# Mutating a nanobody against a thioredoxin-like fold

The nanobody covers a largely helical surface, bordered by loops, on a thioredoxin-like fold domain-containing protein from the Patescibacteria group. All structures and binding outcomes here come from a model; none is measured.

Target sequence: MRIQLYDRGTPQGKLMFANIEAICQRLQIDYDPEYIQDMNRVYSMGLQGKTILLINNKVALIDKYPPLRELEALISDYIK

Starting nanobody: QVQLQESGGGLVQAGDSLRLSCAASGRTISEYNMGWFRQAPGKEREFVAASVIYTTYADSVKGRFTISRNNAKNTVYLQMNSLKPEDTAVYYCVAWDAYPSDEDDSDDIEIYWGQGTQVTVSS

Structure prediction before any mutation:
């Protein structure tokens, strides 16, 4: 499972990434999550937003910053 | 609902150490993820360190800075070693992800900031 957080350096995005790192360690996800400030790739895919979460190359969130428990539940659904 | 007050900033020389403290009131820090950001003049606020389940650090401070907690004192610390002039900034304590949640309309994390403490590192 590949988790990529595209974020222009917002405080919300950075705190969300700290939450994502903790979730990945708890769930023992093999691939380390990526924090990417260069938005060019997601914009070339036709997406718009300040913060974009991709899981397995699919959009999971745009400009949403769920708390740790809700974010863990969302990521867990992709394991199934 | 948590109130955060930083202390321990000041003027130091390059190579010195400082310890910042962040005293919390209103709620216990064990209910929160805790961290530190900093803001240099003319720049945006940048991440320094977080204490969630595991500690994480910005690459620019790894090996020099350590975040820690003392739950009995309801206080978070940032130990800063080998300070450089580029570490000069206002340092903010931050708390997020309250548990249990205080909020009803939260699709998003709530972030509580301290007032900041100035750290100035001269060469």
């Amino acid at each position: 499972m590949r988790i990529q957080l595209y974020d222009r350096g917002t405080p919300q995005g950075k705190l969300m990434f700290a939450n994502i790192e903790a979730i990945c360690q708890r769930l023992q996800i093999d691939y380390d999550p990526e924090y990417i400030q260069d938005m060019n790739r997601v914009y070339s895919m036709g997406l718009q937003g300040k913060t974009i979460l991709l899981i397995n190359n699919k959009v999971a969130l745009i400009d949403k910053y769920p708390p740790l428990r809700e974010l863990e539940a969302l990521i867990s659904d992709y394991i199934k | 609902q948590v109130q955060l007050q930083e202390s321990g900033g000041g003027l130091v020389q390059a190579g010195d150490s400082l310890r910042l403290s962040c005293a919390a009131s209103g709620r216990t820090i064990s209910e929160y993820n805790m961290g530190w950001f900093r803001q240099a003049p003319g720049k945006e606020r940048e991440f320094v360190a977080a204490s969630v389940i595991y500690t994480t650090y910005a690459d620019s401070v790894k090996g020099r800075f350590t975040i820690s907690r003392n739950n009995a004192k309801n206080t978070v610390y940032l130990q800063m070693n080998s300070l450089k002039p580029e570490d000069t900034a206002v340092y903010y304590c931050v708390a997020w992800d309250a548990y249990p949640s205080d909020e009803d309309d939260s699709d998003d994390i709530e972030i509580y900031w301290g007032q900041g403490t100035q750290v100035t590192v001269s060469s």

Numbering is sequential along each chain, without an antibody scheme. Each trial mutates the parent sequence, the best nanobody so far, and is compared with it.

## Trial 1: Y54F

The binder's Tyr54, in CDR2, rests against target Gln25. What happens without its hydroxyl?

Prediction: Predicted affinity is essentially unchanged, and the parent stays. Phe54 touches target Gln25 and Arg26, so the hydroxyl appears dispensable.

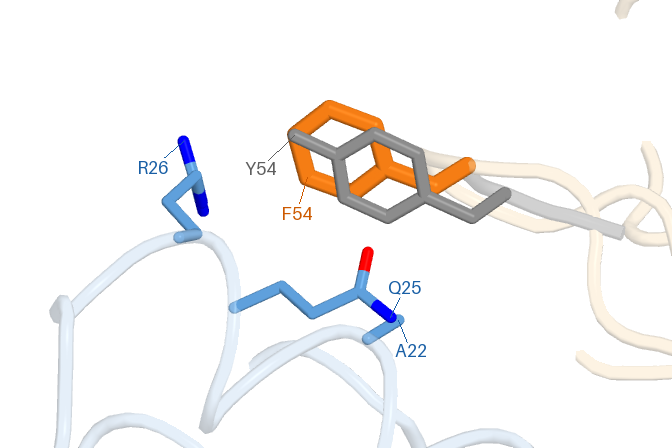
Y54F beside target Ala22, Gln25 and Arg26, with the old side chain gray, the new one orange and the target blue. Throughout, dashed lines are the polar contacts of just the one model drawn; the discussion ignores those that don't recur across predictions.

## Trial 2: Y54M/D107S/D108N

Besides replacing Tyr54, this removes two CDR3 charges. Binder Asp107 grazes target Tyr65, Pro66 and Pro67, while Asp108 packs against Tyr65 and hydrogen-bonds to its backbone. Do the charges matter?

Prediction: The predicted effect is neutral. Asn108 keeps both interactions, Ser107 stays peripheral, and Met54 meets target Ala22 and Gln25. A neutral amide can apparently do the aspartate's job at 108.

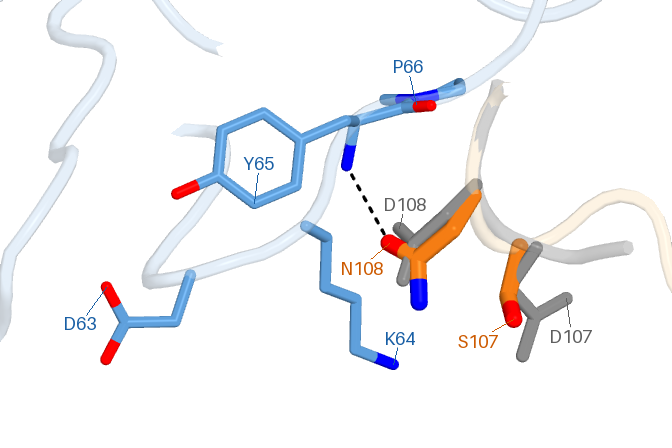
D107S and D108N near target Asp63, Lys64, Tyr65 and Pro66.

## Trial 3: D107G

Binder Asp107 only skims the target's Tyr65 loop. What if its side chain goes altogether?

Prediction: By the model, the variant is about as likely to bind. Gly107 brushes the same residues, suggesting that the side chain contributes little.

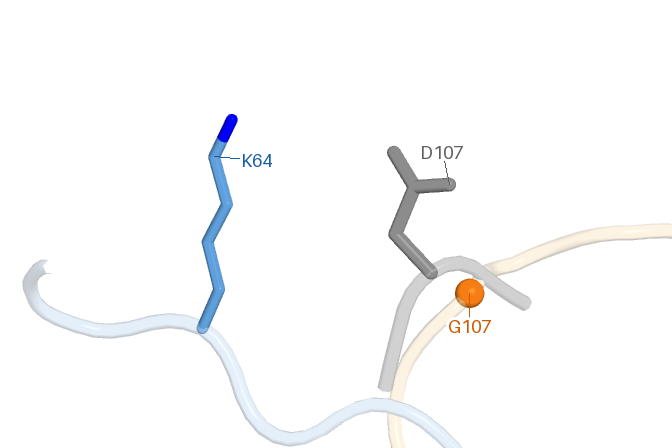
D107G near target Lys64.

## Trial 4: I53T/D97F/S106R

Binder Ile53, in CDR2, leans on target Arg26. In CDR3, Asp97 touches target Pro67 and hydrogen-bonds to Asn19 and the Leu68 backbone, while Ser106 grazes Pro67 and Glu70. How do the three replacements fare?

Prediction: The predicted effect is negative, and the model cannot place the binder reliably. Less hydrophobic surface at 53 or lost hydrogen bonds at 97 could contribute, but no single mutation can be blamed.

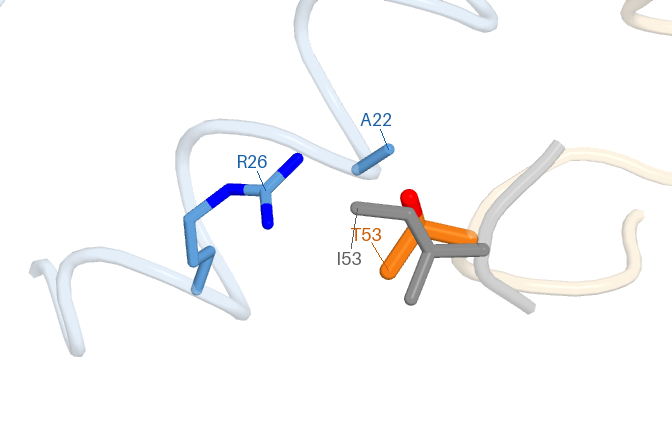
I53T, laid onto the parent's pose, near target Ala22 and Arg26.

## Trial 5: I109M

Binder Ile109, in CDR3, sits against target Leu15, Tyr65 and Pro67, and shares a backbone hydrogen bond with Tyr65. How does an unbranched side chain compare?

Prediction: Predicted affinity increases, and I109M joins the parent sequence. Met109 preserves those contacts and adds target Met16. Its longer, flexible chain probably fills this hydrophobic patch more fully.

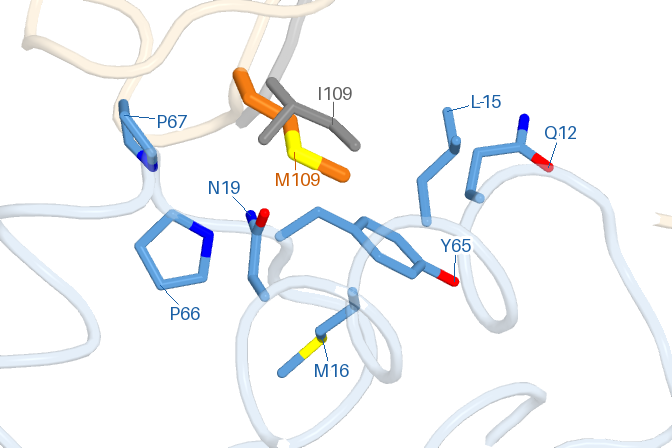
I109M among target Gln12, Leu15, Met16, Asn19, Tyr65, Pro66 and Pro67.

## Trial 6: W96I

Binder Trp96, in CDR3, lies on target Leu15 and hydrogen-bonds to Asn19. Can an aliphatic residue stand in?

Prediction: The variant is far less likely to bind, by the model, and has no dependable pose. Isoleucine lacks both the broad ring and its hydrogen-bond donor, and either loss may matter.

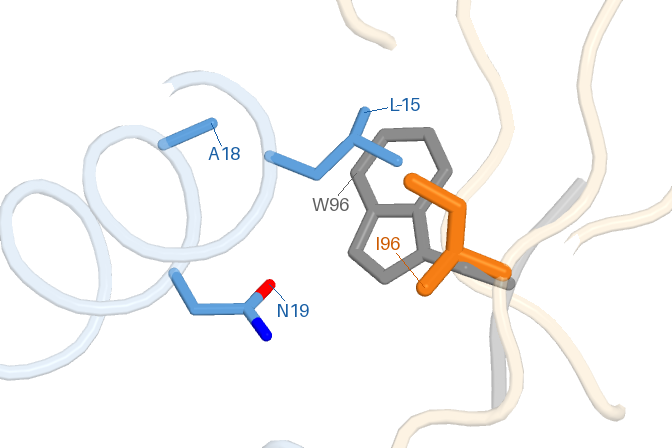
W96I, laid onto the parent's pose, near target Leu15, Ala18 and Asn19.

## Trial 7: S101T

Binder Ser101, in CDR3, has no lasting contact with the target. Does an extra methyl group register?

Prediction: Predicted affinity holds level. Thr101 also stays clear of the target, which probably explains the indifference.

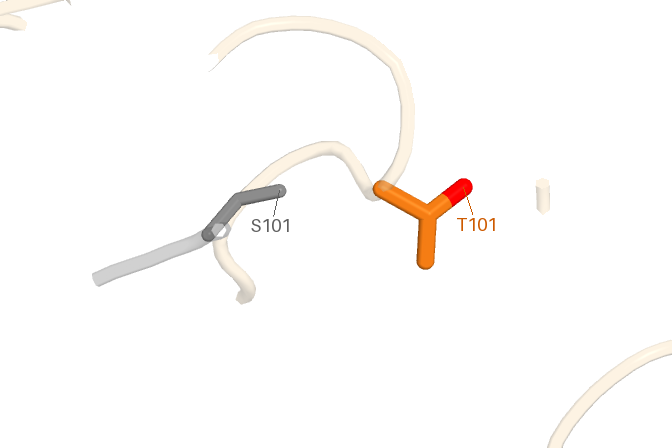
S101T, with the old binder laid onto the new pose and no target residue close enough to draw.

## Trial 8: A98L

Binder Ala98, in CDR3, touches target Leu68 and forms backbone-to-backbone hydrogen bonds with Leu68 and Arg69. What does more bulk do?

Prediction: The predicted effect is negligible. Leu98 makes the same contacts, which seem to depend mainly on the backbone.

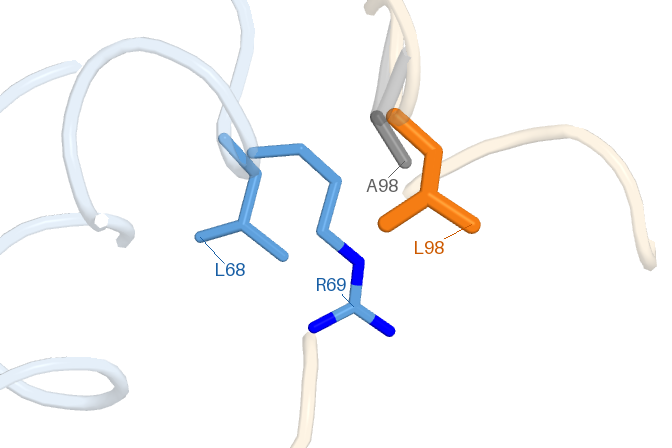
A98L beside target Leu68 and Arg69.

## Trial 9: T28S/I53W/D97R

Binder Thr28, in CDR1, is off the interface. In the current parent, Ile53 touches target Ala22, Arg26 and Leu68, and Asp97 touches Pro67. What follows from a shorter residue, a large ring and a charge reversal together?

Prediction: Predicted affinity increases greatly, and all three mutations are carried forward. Trp53 keeps isoleucine's partners and adds target Ile23 and Glu72, while Ser28 and Arg97 make no stable contact.

Elsewhere, binder Glu44 gains a salt bridge and Arg45 a backbone hydrogen bond, both with target Lys14. Binder Trp96 reaches target Ala18 as Val52 leaves it, and binder Asp108 releases target Tyr65. Broader packing at 53 is a plausible cause, but this trial cannot separate the mutations.

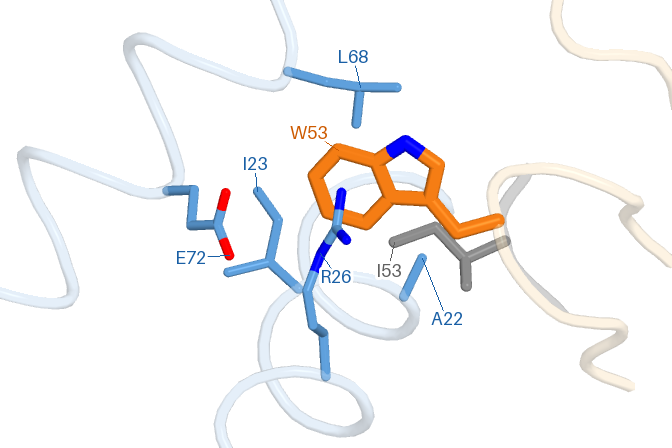
I53W among target Ala22, Ile23, Arg26, Leu68 and Glu72.

## Trial 10: Y54T

Binder Tyr54 now lies against target Gln25 and Arg26. How does a small polar residue do here?

Prediction: The predicted effect is positive, so Y54T enters the parent sequence. Thr54 hydrogen-bonds to target Gln25, and binder Trp53 reaches target Arg69, although binder Asn33 loses its bond to target Asn19. A short hydroxyl-bearing side chain may suit the glutamine's amide while leaving Trp53 room to settle.

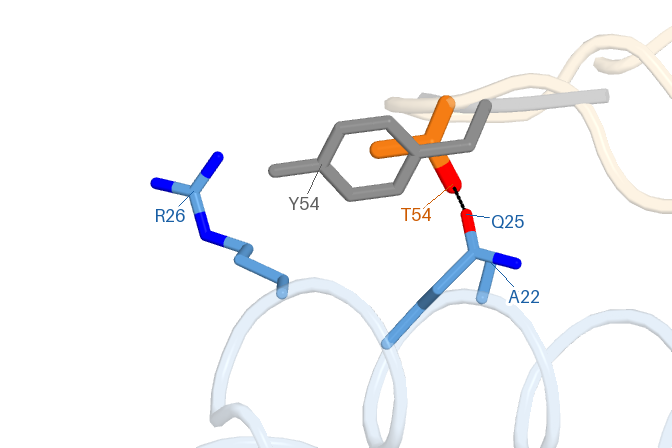
Y54T beside target Ala22, Gln25 and Arg26.

## Trial 11: N33S

Binder Asn33, in CDR1, now only brushes target Asn19 and Leu68. What does shortening it do?

Prediction: The model finds binding about equally likely. Ser33 is just as loosely engaged, so little seems to be at stake.

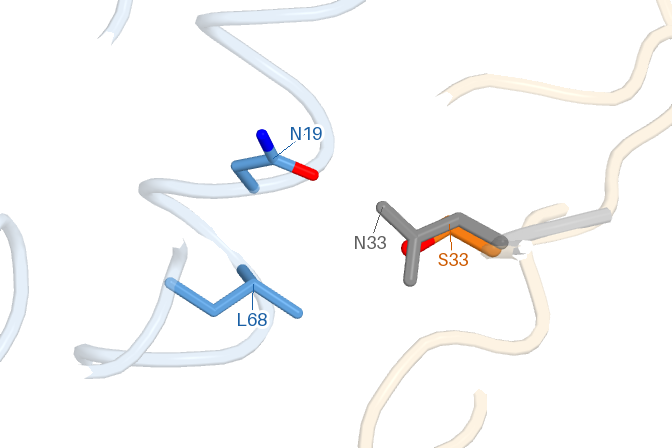
N33S near target Asn19 and Leu68.

## Trial 12: W53F

Binder Trp53 spans target Ile23, Arg26, Leu68, Arg69 and Glu72. Will a single ring serve?

Prediction: Predicted affinity barely moves, and tryptophan stays. Phe53 keeps target Ile23, Arg26 and Leu68 and gains Ala22. Contacts with Arg69 and Glu72 disappear, as does binder Thr54's bond to target Gln25, so none looks essential. Aromatic coverage of the hydrophobic patch may be enough.

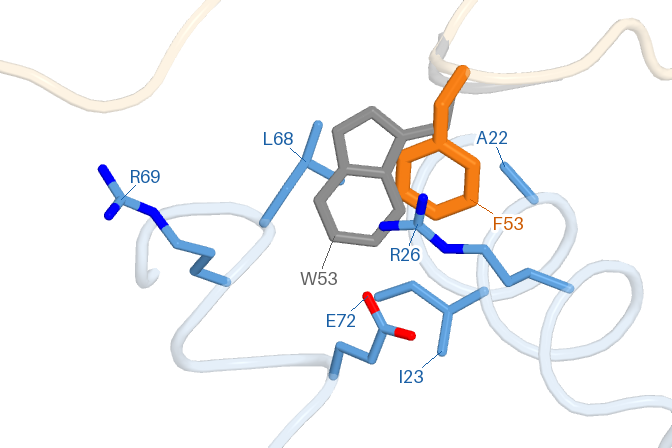
W53F among target Ala22, Ile23, Arg26, Leu68, Arg69 and Glu72.

## Trial 13: N33T/W96G/S101D

Binder Trp96 covers target Leu15 and Ala18 and bonds to Asn19. Asn33 grazes target Asn19 and Leu68, and Ser101 touches nothing steadily. What is the combined result?

Prediction: Predicted affinity decreases. Thr33 packs against target Leu15 and Asn19 and hydrogen-bonds to the latter, but Gly96 scarcely reaches Leu15, and Asp101 remains free. The pose shifts, and despite some new packing, binder Glu44 and Arg45 lose their bonds to target Lys14 and Gln37. The missing indole is the likeliest cause, though it is not isolated here.

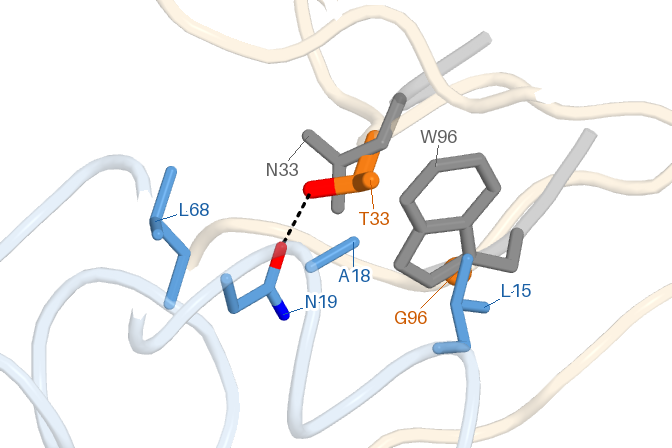
N33T and W96G near target Leu15, Ala18, Asn19 and Leu68.

## Trial 14: I111L

Binder Ile111, in CDR3, nestles against target Pro11, Gln12 and Leu15. Is its isomer interchangeable with it?

Prediction: The predicted effect is strongly negative. Leu111 touches the same residues, so its own contacts do not explain the drop. Binder Phe37, Phe47 and Val52 gain packing, but Glu44 and Arg45 lose their bonds to target Lys14 and Gln37. The altered branching may change how the framework sits.

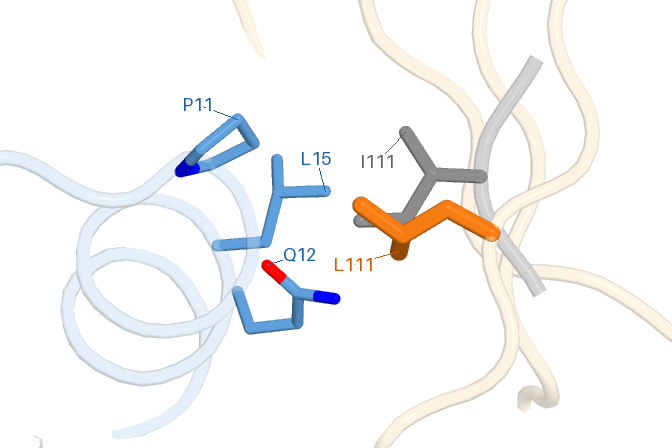
I111L against target Pro11, Gln12 and Leu15.

## Trial 15: W96S/S106E/I111L

Binder Trp96 and Ile111 both contact target Leu15, and Ser106 now shares a backbone hydrogen bond with target Tyr65. How does the leucine fare alongside two polar replacements?

Prediction: By the model, binding is much less likely. Ser96 only grazes target Leu15 and Asn19, Glu106 disengages, and Leu111 keeps its neighbours. The pose moves, and the bonds to target Lys14 and Gln37 vanish again, though binder Asn33 bonds to target Asn19. I111L alone causes a large predicted loss, so the others' shares are unclear.

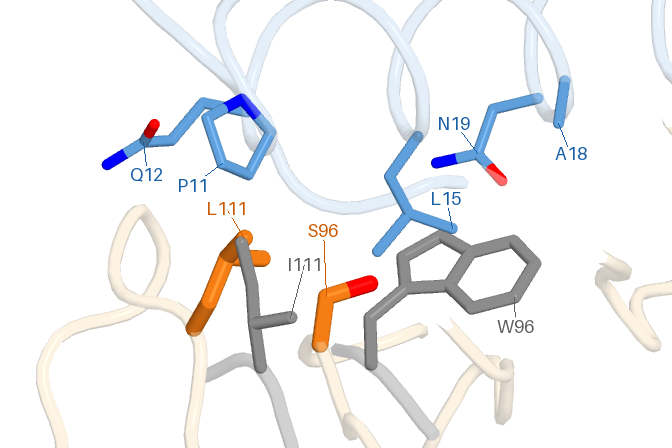
W96S and I111L near target Pro11, Gln12, Leu15, Ala18 and Asn19.

## Trial 16: T55S

Binder Thr55, in CDR2, makes glancing contact with target Gln25. Does its methyl group count?

Prediction: The predicted effect is neutral. Ser55 is equally marginal, as expected at the rim of an interface.

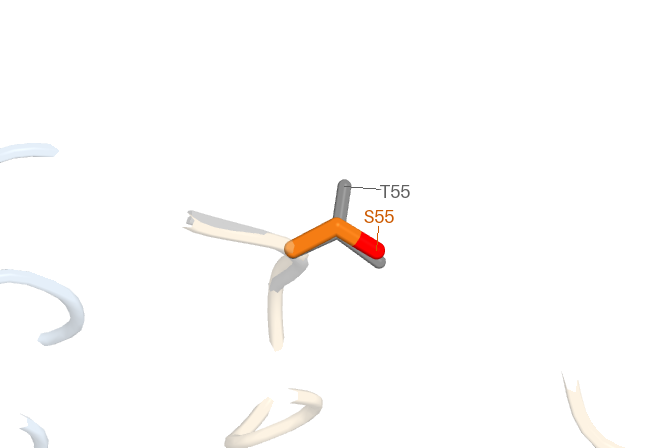
T55S, with no target residue close enough to draw.

## Trial 17: D107Y

Binder Asp107 now skirts target Asp63, Lys64 and Tyr65. What does an aromatic ring do there?

Prediction: Predicted affinity stays about the same, and the parent is retained. Tyr107 packs against target Pro66 and Pro67 and bonds to Tyr65 backbone to backbone. However, binder Ser106 loses its own bond to Tyr65, and Asp108 its bond to target Gln12. Gains and losses appear to cancel.

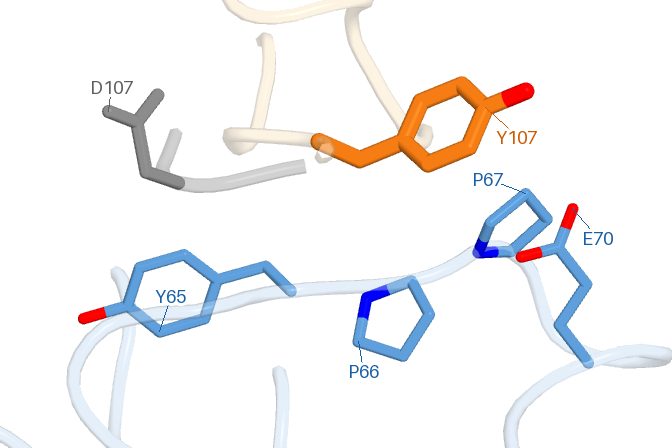
D107Y, with the old binder laid onto the new pose, near target Tyr65, Pro66, Pro67 and Glu70.

## Trial 18: W96Y

Binder Trp96 packs against target Leu15 and Ala18 and hydrogen-bonds to Asn19. Can another aromatic hydrogen-bond donor replace it?

Prediction: Predicted affinity decreases sharply. Tyr96 keeps target Leu15 and the Asn19 bond but gives up Ala18, which binder Phe47 now touches. Binder Glu44 also loses its bond to target Gln37. The indole's size and shape probably matter beyond its hydrogen bond.

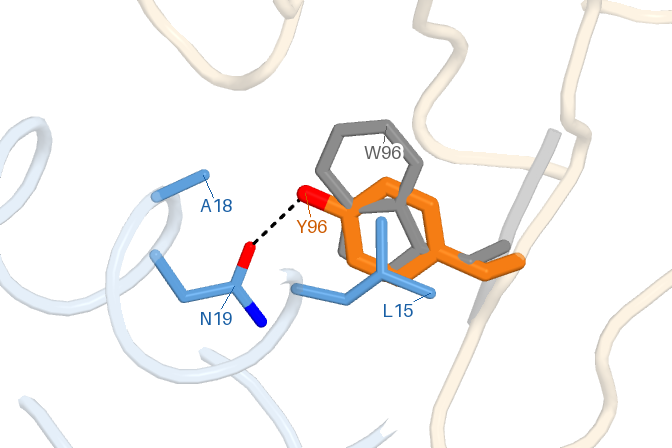
W96Y beside target Leu15, Ala18 and Asn19.

## The resulting design

The best design is the parent from trial 10, carrying T28S/I53W/Y54T/D97R/I109M. By the model, it is far more likely to bind than the starting nanobody, and its interface is confidently predicted.

Final sequence: QVQLQESGGGLVQAGDSLRLSCAASGRSISEYNMGWFRQAPGKEREFVAASVWTTTYADSVKGRFTISRNNAKNTVYLQMNSLKPEDTAVYYCVAWRAYPSDEDDSDDMEIYWGQGTQVTVSS

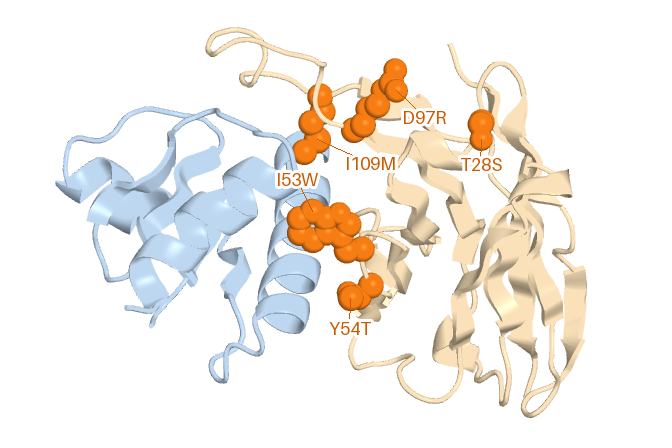
The whole final complex, with the target pale blue, the binder pale orange and side chains that differ from the start as orange spheres.

## What this target wants from a binder

The predictions favor close hydrophobic packing around target Leu15, supplied by binder Phe37, Val94, Trp96, Met109 and Ile111. They favor tryptophan at 96, covering target Ala18 and bonding to Asn19; methionine at 109, reaching target Met16; and isoleucine at 111, against target Pro11 and Gln12.

At the patch formed by target Ile23, Arg26 and Leu68, tryptophan and phenylalanine at binder position 53 do about equally well in the model. Next door, small polar threonine is preferred to tyrosine at 54, facing target Gln25. The best design also links framework Glu44 to target Lys14 and Gln37, and Arg45 to Lys14, although neither binder residue is tested directly.

Binder positions 33, 55, 98, 101 and 107 tolerate the single mutations tried, without predicted gain. The predictions argue against replacing Trp96, even with tyrosine, and against leucine at 111, however conservative that swap looks.